# A nanobody on the loops and helices of an MIP18 family-like protein

The surface this nanobody covers is largely nonpolar. One loop presents a phenylalanine between prolines, another supplies neighbouring methionines, and helices alongside add aliphatic side chains. It belongs to an MIP18 family-like domain-containing protein from Candidatus Bathyarchaeota.

Target sequence: MPAVPSELGELEKAVREAVGKLLDPETGLTFEEMGIIKDVKVQGRSVEVVYRPTSPFCPIALRLGLDIRRAVEAIEGVESVKVVCVEHMMADAINRVVNKERKGKR

Starting nanobody: QVQLQESGGGLVQAGGSLRLSCAASGYTSGILAMGWYRQAPGKEREFVAAISSGGRTYYADSVKGRFTISRDNAKNTVYLQMNSLKPEDTAVYYCAAIDERNLLSLYWGQGTQVTVSS

Backbone model:
């Protein structure tokens, strides 16, 4: 089922809406309002979301990334998700954990 | 089990300096990211400074140039040198630590009061 370029843009919009509505449990504000979502890239059915925690020592930074992955995985038509944490002192470790496959696909 | 003990808080005049210490025990030193948060009355807890186990440092914009975080791995201790203190720095300062290999680990100290008078 080929998608035209404009229909791929519709997936990007759906992703941005879904992750932007997530709530930061410390402030009660949405990720959009707090500027947590830095970028969304869609290629086919693969989605990448770049996010920045509220501080470089944010104690819930992994939770934020897991929430993003879960929200994107729930979108119909998404086959793979990559979540990239930036501007956090433990970003490399977070990125390894948050991107572990939920269900082994062999 | 990691335990954090803060010291060095107190009353100081504006423009003065204080040095906070946070000693970690429980045998995970060397792989802890450690840092400081503060909470002023009626405000939410805010990030101040942090240092990785490898010594890389991070600061909130409000304290850059005035505060310096450092660590002494032989003593399992992290320090916050606070210079040019302002009344706005008045808060309870909390030491925090995260095990760099277990990102769900989170340890807090009991807090130490810093009061900066005008």
């Amino acid at each position: 089922m080929p998608a035209v370029p404009s229909e791929l843009g519709e997936l990007e919009k759906a992703v941005r809406e879904a992750v932007g509505k997530l709530l930061d449990p410390e402030t009660g504000l949405t990720f959009e309002e707090m500027g947590i979502i830095k970028d969304v890239k869609v290629q086919g059915r693969s989605v990448e979301v770049v996010y920045r925690p509220t501080s470089p020592f944010c104690p819930i930074a992994l939770r934020l990334g897991l929430d993003i992955r879960r929200a994107v995985e729930a979108i119909e038509g998404v086959e793979s998700v990559k979540v990239v944490c930036v501007e956090h002192m433990m970003a490399d470790a977070i990125n390894r954990v948050v991107n572990k496959e939920r269900k082994g696909k062999r | 089990q990691v335990q954090l003990q803060e010291s060095g808080g107190g009353l100081v005049q504006a423009g003065g300096s204080l040095r906070l210490s946070c000693a970690a025990s429980g045998y995970t030193s060397g792989i802890l990211a450690m840092g400081w948060y503060r909470q002023a009355p009626g405000k939410e807890r805010e990030f101040v400074a942090a240092i990785s186990s490898g010594g890389r440092t991070y600061y909130a914009d409000s304290v850059k140039g005035r505060f310096t975080i450092s660590r002494d791995n032989a003593k399992n201790t992290v320090y916050l040198q606070m210079n040019s203190l302002k009344p706005e720095d008045t808060a309870v300062y909390y030491c925090a630590a995260i095990d760099e290999r277990n990102l769900l680990s989170l340890y807090w100290g009991q807090g130490t009061q810093v009061t900066v008078s005008s």

Numbering runs sequentially along each chain and follows no antibody scheme. All structures and effects on binding are computed, not measured, and reflect how a structure prediction model judges the interface.

At the start, the nanobody's framework residues Y37 and F47 meet the target's S55–F57 stretch, with Y37 hydrogen bonding to S55 and the backbone of F57. CDR1 and CDR2 reach target M89, while CDR3 extends over target P59, M90 and the helices. Each variant is made from the template, the best design so far, and compared with it. Substitutions are always in the nanobody.

## 1. L103->Y

L103 in CDR3 rests against target M90, A93 and I94. With tyrosine in its place, the variant ranks lower and is set aside. Y103 only grazes target L62 and V97, so the flat ring seems to give up leucine's fit without finding a comparable one.

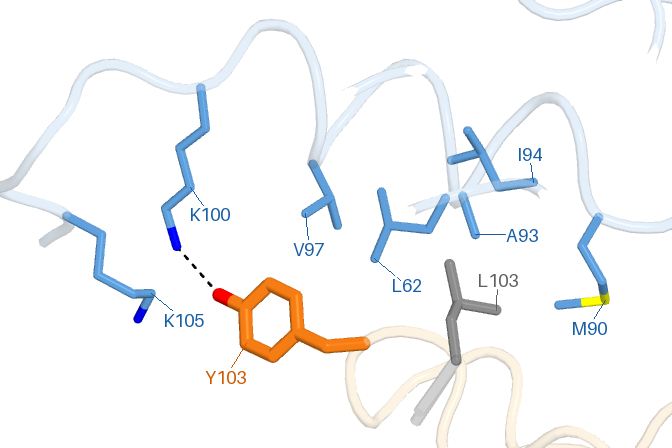
L103->Y near target M90, A93 and I94, with the old side chain gray, the new one orange and target residues blue. Here and below, any dashes link polar atoms that lie close in one sampled model; the text goes by what most predictions agree on, which may be fewer bonds.

## 2. A96->L and L103->Y

The same tyrosine is paired with a leucine at CDR3 position 96, where alanine touches target F57. Predicted affinity increases, and this variant becomes the template.

L96 reaches target P59 as well as F57, although the nanobody's Y37 loses its packing against F57. Y103 now lies on target L62, M90 and I94. Only L96 separates this variant from the first, which suggests that it fills space beside the target's rings and helps CDR3 settle.

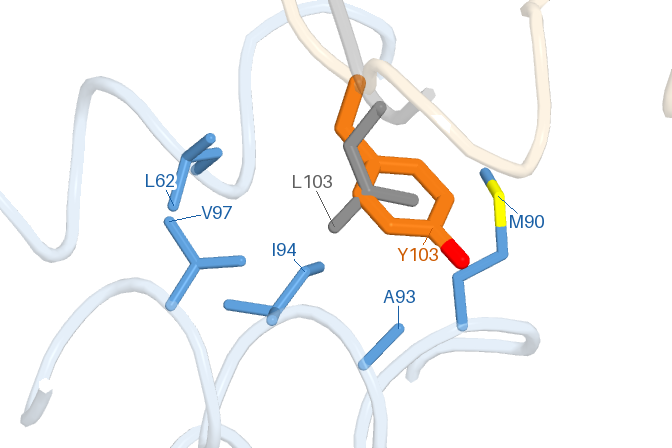
L103->Y beside target L62, M90 and I94.

## 3. A50->V and E100->K

A50 in CDR2 contacts target F57 and M89, and E100 in CDR3 lies against target M90. The variant ranks far worse, and its position on the target is uncertain. Branched valine may crowd a tight site, or the charge reversal may be unwelcome; the effects cannot be separated.

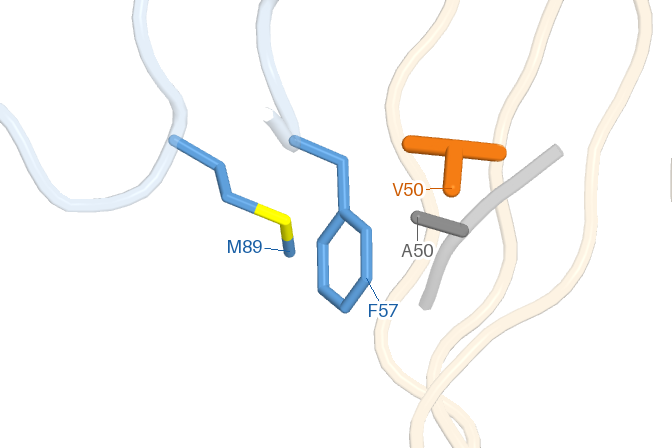
A50->V with target F57 and M89.

## 4. A33->P and L96->A

A33 in CDR1 touches target M89, while L96 spans target F57 and P59. Predicted affinity is much lower, with no reliable binding geometry. Restoring A96 recreates the first variant's unfavorable pairing with Y103, and proline may additionally distort the CDR1 backbone.

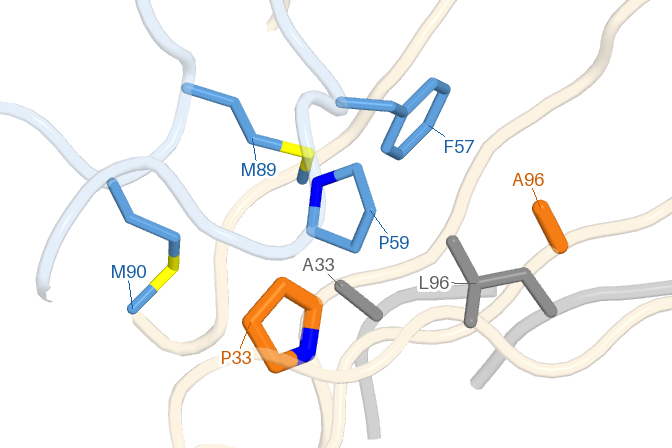
A33->P and L96->A with target F57, P59 and M89.

## 5. A33->M and L104->Q

Methionine replaces the alanine beside target M89, and glutamine replaces the CDR3 leucine on target L62. This combination ranks far lower.

M33 reaches both M89 and M90 of the target, but the nanobody's I98 loses M90, and Q104 finds no stable partner. Methionine may displace its neighbour, and a polar amide is probably a poor substitute for leucine on a nonpolar helix.

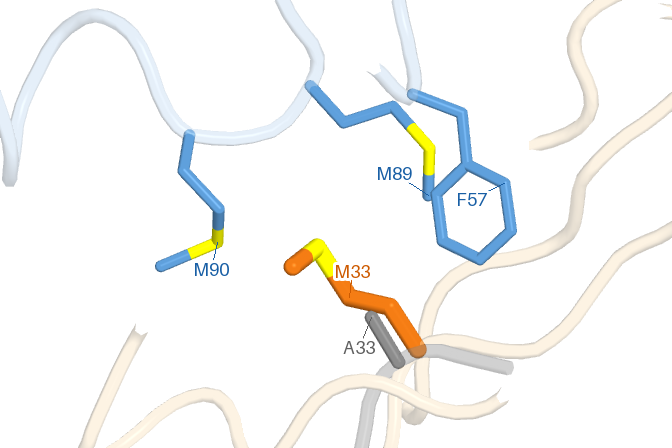
A33->M near target F57, M89 and M90.

## 6. M34->F

M34 in CDR1 makes only glancing contact with target F57. Predicted affinity decreases sharply, and the model cannot place the nanobody with confidence. This position usually points into an antibody domain's core, so a rigid ring may disturb the support beneath the binding face.

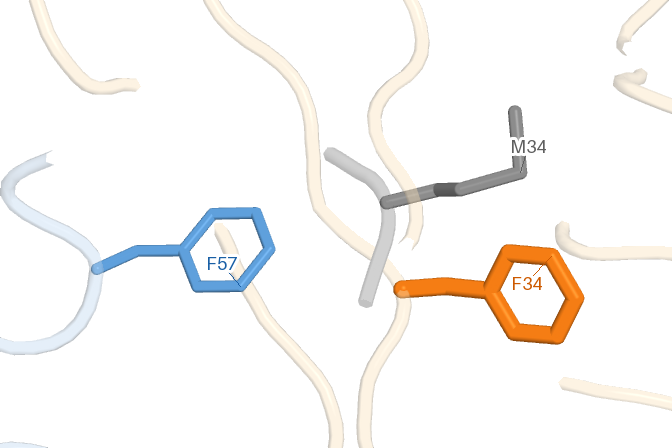
M34->F near target F57.

## 7. A33->R and G35->T

Both CDR1 residues are small: A33 meets target M89, and G35 just brushes target F57. The variant ranks much worse and has no dependable docked structure. Arginine brings bulk and charge to a nonpolar patch, while threonine may occupy room that F57 needs.

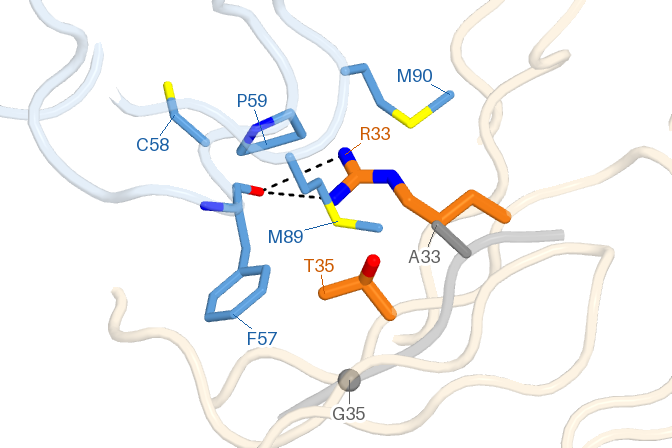
A33->R and G35->T with target F57, M89 and M90.

## 8. A33->I and G35->I

The same positions, next to target M89 and F57, both receive isoleucine. Predicted affinity is far lower, and the docking is again unresolved. Since nonpolar replacements also fare badly, crowding is a plausible common cause, though neither position is tested alone.

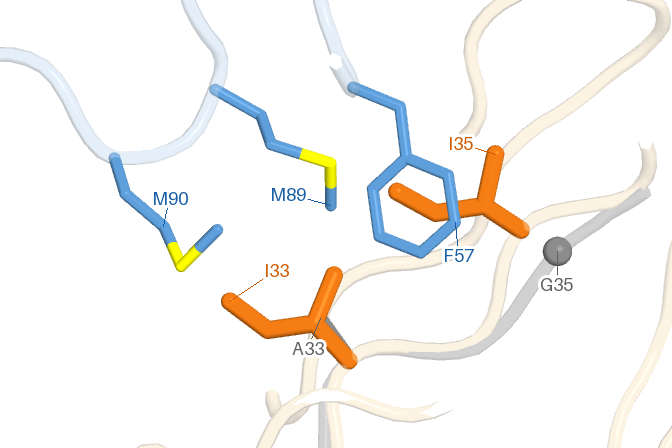
A33->I and G35->I, overlaid on the template's pose, with target F57, M89 and M90.

## 9. S52->V and L104->V

S52 in CDR2 lies at the fringe of target M89, and L104 contacts target L62. With valine at both, the design ranks far lower and lacks a trustworthy pose. The shorter residue at 104 may fall short of the helix, or losing the serine hydroxyl may unsettle CDR2.

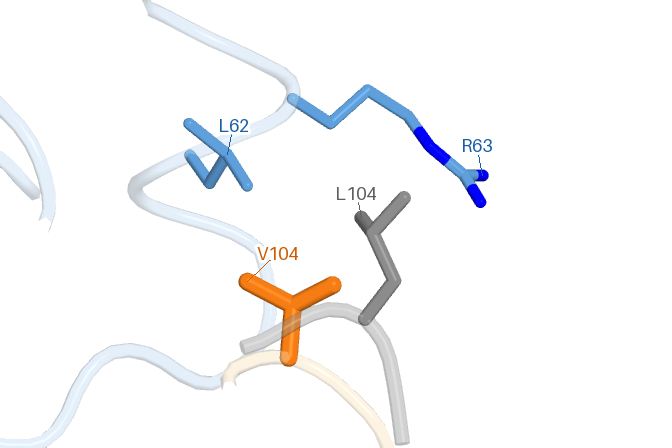
L104->V, overlaid on the template's pose, near target L62 and R63.

## 10. A50->Y and Y103->V

A50 sits against target F57 and M89, and Y103 against target L62, M90 and I94. A large decrease in predicted affinity follows, with no convincing arrangement of the complex. Both enlargements of A50 thus accompany steep losses, consistent with limited room, although shortening residue 103 could also be responsible.

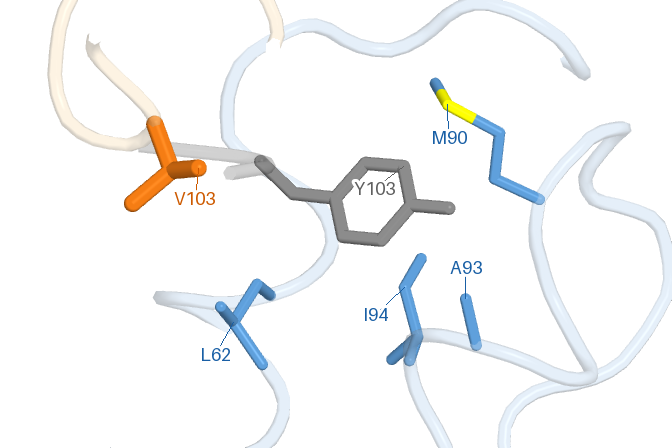
Y103->V, overlaid on the template's pose, with target L62, M90 and I94.

## 11. M34->W and L96->M

M34 scarcely reaches target F57, whereas L96 lies against both F57 and P59. The variant ranks far worse, leaving the binding mode in doubt. Phenylalanine at 34 is enough for a similar loss, so the larger tryptophan is the likelier cause, and little can be concluded about M96.

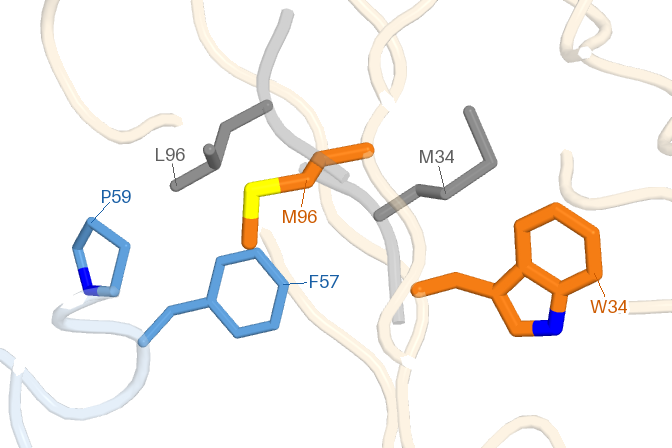
M34->W and L96->M with target F57 and P59.

## 12. L106->A

L106, near the end of CDR3, leans on target P59. Trimmed to alanine, the design ranks higher and becomes the template.

A106 keeps only a faint contact with P59, so the contacts do not explain the gain. One possibility is that a smaller residue eases crowding now that the nanobody's L96 also reaches this proline.

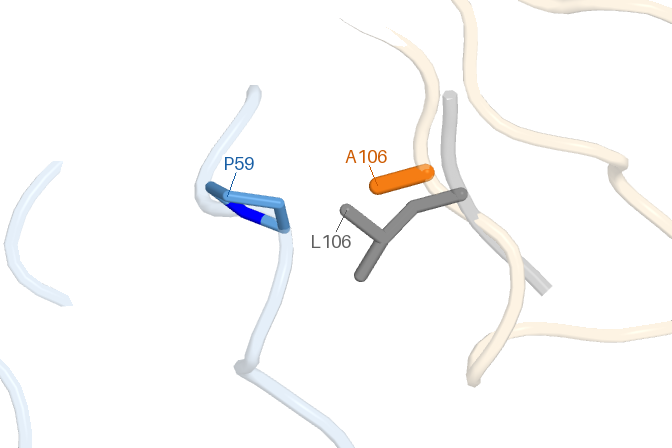
L106->A beside target P59.

## 13. I98->T

I98 in CDR3 bridges target F57, P59 and M90. Threonine keeps the branched shape but is smaller and polar. Predicted affinity is much lower.

T98 retains only F57, and the nanobody's Y37 loses its hydrogen bond to the F57 backbone. The site appears to need enough nonpolar reach to join the two target loops.

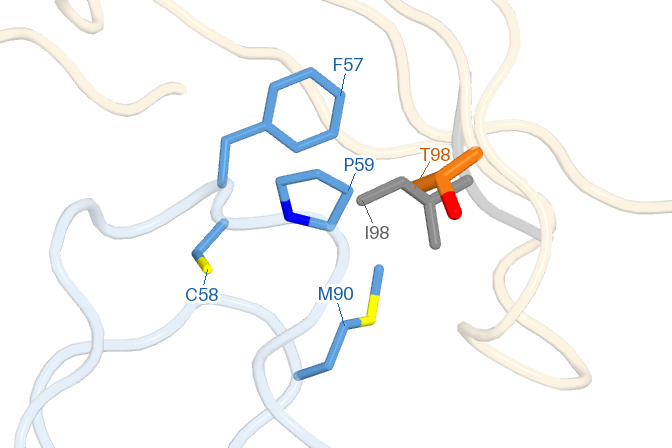
I98->T with target F57, P59 and M90.

## 14. L96->A and I98->L

L96 and I98 share target F57 and P59, with I98 also touching M90. This variant ranks worse than the template. L98 preserves isoleucine's partners, but A96 no longer reaches P59. That lost packing is the likelier cause, though leucine's different branching may contribute.

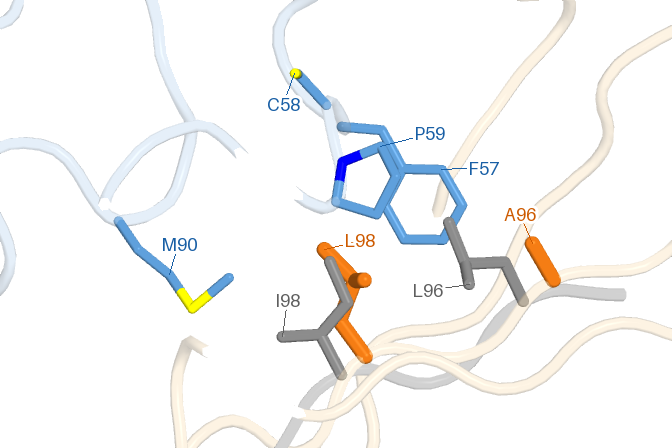
L96->A and I98->L with target F57, P59 and M90.

## 15. I98->F

An aromatic ring replaces the isoleucine among target F57, P59 and M90. Predicted affinity is essentially unchanged, and the template keeps I98.

F98 holds those partners and adds target H88. Elsewhere, the nanobody's L32 meets target M90, L104 meets target R63, and A106 forms a backbone hydrogen bond with target P59. However, Y37 loses its bond to the target's F57 backbone, and the gains and losses may cancel.

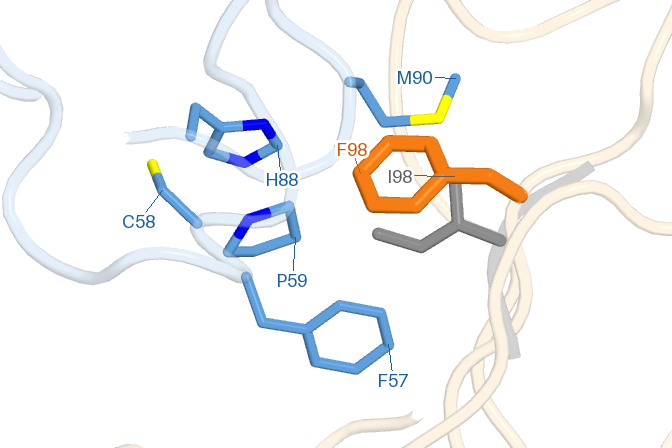
I98->F with target F57, P59, H88 and M90.

## 16. A33->N and R101->D

A33 contacts target M89, while R101 in CDR3 has no consistent contact with the target. The variant ranks better and is adopted as the template.

N33 touches target M89 and M90, and the nanobody's E100 gains target A93. D101 still has no stable partner. Compact asparagine may fit the methionine pair well, or the charge reversal may influence CDR3 indirectly; neither substitution can take the credit alone.

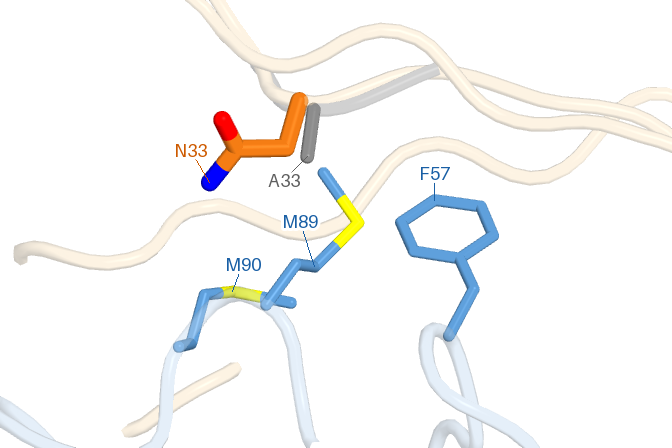
A33->N near target F57, M89 and M90.

## 17. I98->R and Y103->L

I98 spans target F57, P59 and M90, and in this template Y103 rests on target L62 and V97. Predicted affinity decreases steeply.

R98 keeps F57 and P59 and hydrogen bonds to the target backbone at C58 and P59, while Y37's backbone bond moves from F57 to C58. L103 lies broadly across the helices, but the nanobody's residues 33, 98 and 100 all lose target M90. The new contacts probably cannot offset that loss and the cost of burying a charge.

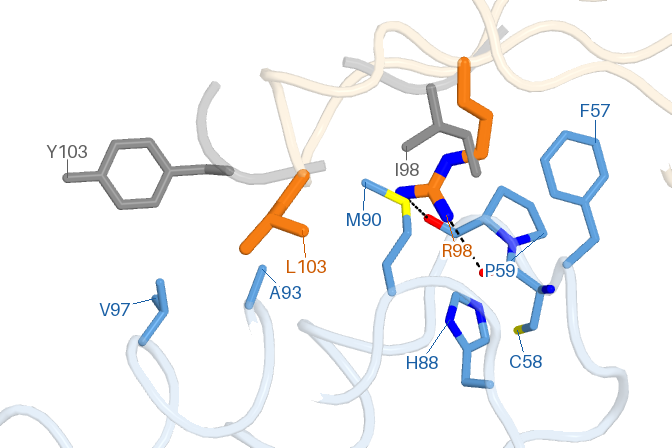
I98->R and Y103->L with target C58, P59, M90 and V97.

## 18. I98->F and Y103->W

Larger aromatics replace I98, on target F57, P59 and M90, and Y103, on target L62 and V97. The pair ranks far lower.

F98 touches only target F57 and H88, and W103 only V97. The nanobody's W108 picks up target P59, but Y37 loses its backbone bond to F57. F98 is neutral in an earlier template, so tryptophan, or the combined bulk, may push CDR3 out of position.

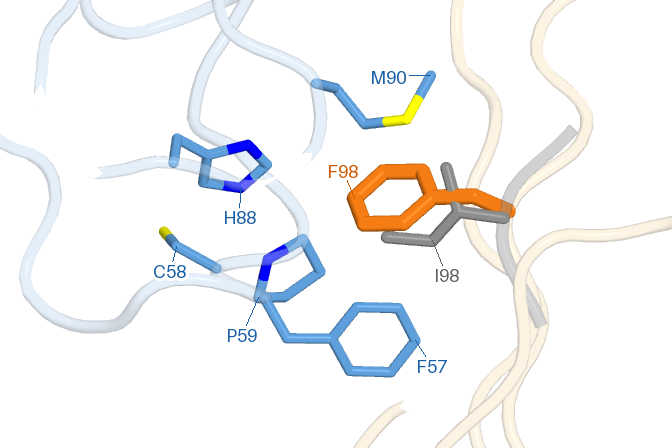
I98->F near target F57, P59, H88 and M90.

## 19. L96->A and I98->F

The residues sharing target F57 and P59 change in opposite directions, with 96 shrinking and 98 growing. Predicted affinity is far lower.

F98 contacts target F57, P59, M89 and M90, while A96 keeps only F57. The nanobody's Y37 regains packing with F57 and Y103 with M90, but N33 and L104 lose M90, and E100 loses target A93. A ring at 98 apparently cannot replace the support of L96.

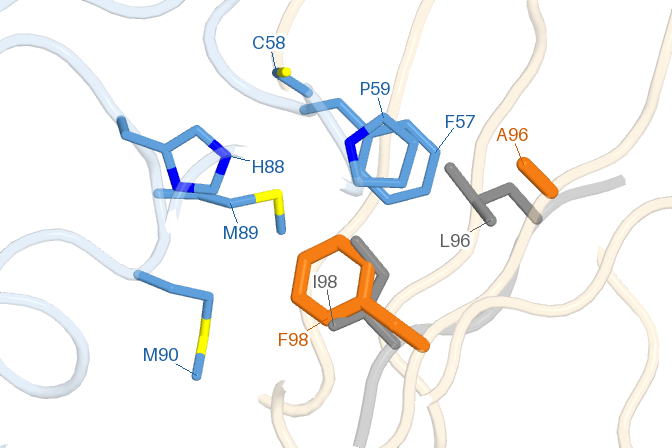
L96->A and I98->F with target F57, P59, M89 and M90.

## The final design and what the target wants

The best design is variant 16, which carries A33->N, A96->L, R101->D, L103->Y and L106->A. It ranks far higher than the starting nanobody, and its interface is predicted with confidence.

Final nanobody: QVQLQESGGGLVQAGGSLRLSCAASGYTSGILNMGWYRQAPGKEREFVAAISSGGRTYYADSVKGRFTISRDNAKNTVYLQMNSLKPEDTAVYYCLAIDEDNYLSAYWGQGTQVTVSS

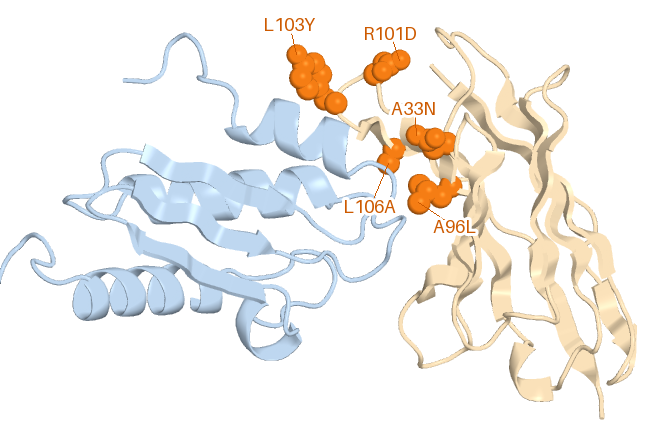
The final complex, with the target pale blue, the nanobody pale orange and side chains that differ from the start as orange spheres.

The predictions favor close nonpolar packing around target F57, P59 and M90. On the nanobody, this means leucine at 96 and a substantial hydrophobic residue at 98, where isoleucine serves well and phenylalanine matches it in one setting. The unvaried Y37, F47 and Y58 hold the target's S55–F57 stretch, with Y37 supplying hydrogen bonds.

Around target M89 and F57, the favored nanobody residues are compact: asparagine at 33 (tested only with D101), glycine at 35 and alanine at 50. Toward the helices, the best design uses Y103, favored alongside L96, on target L62 and V97, and L104 on target M90 and I94. Alanine is preferred to leucine at 106.

The predictions argue against aromatic residues at 34, threonine or arginine at 98, and a return to alanine at 96. From paired substitutions, they also caution against bulk at 33, 35 and 50, tryptophan at 103, and shorter or polar residues at 104. Added contacts do not by themselves raise predicted affinity, particularly when the hold on target P59 or M90 loosens.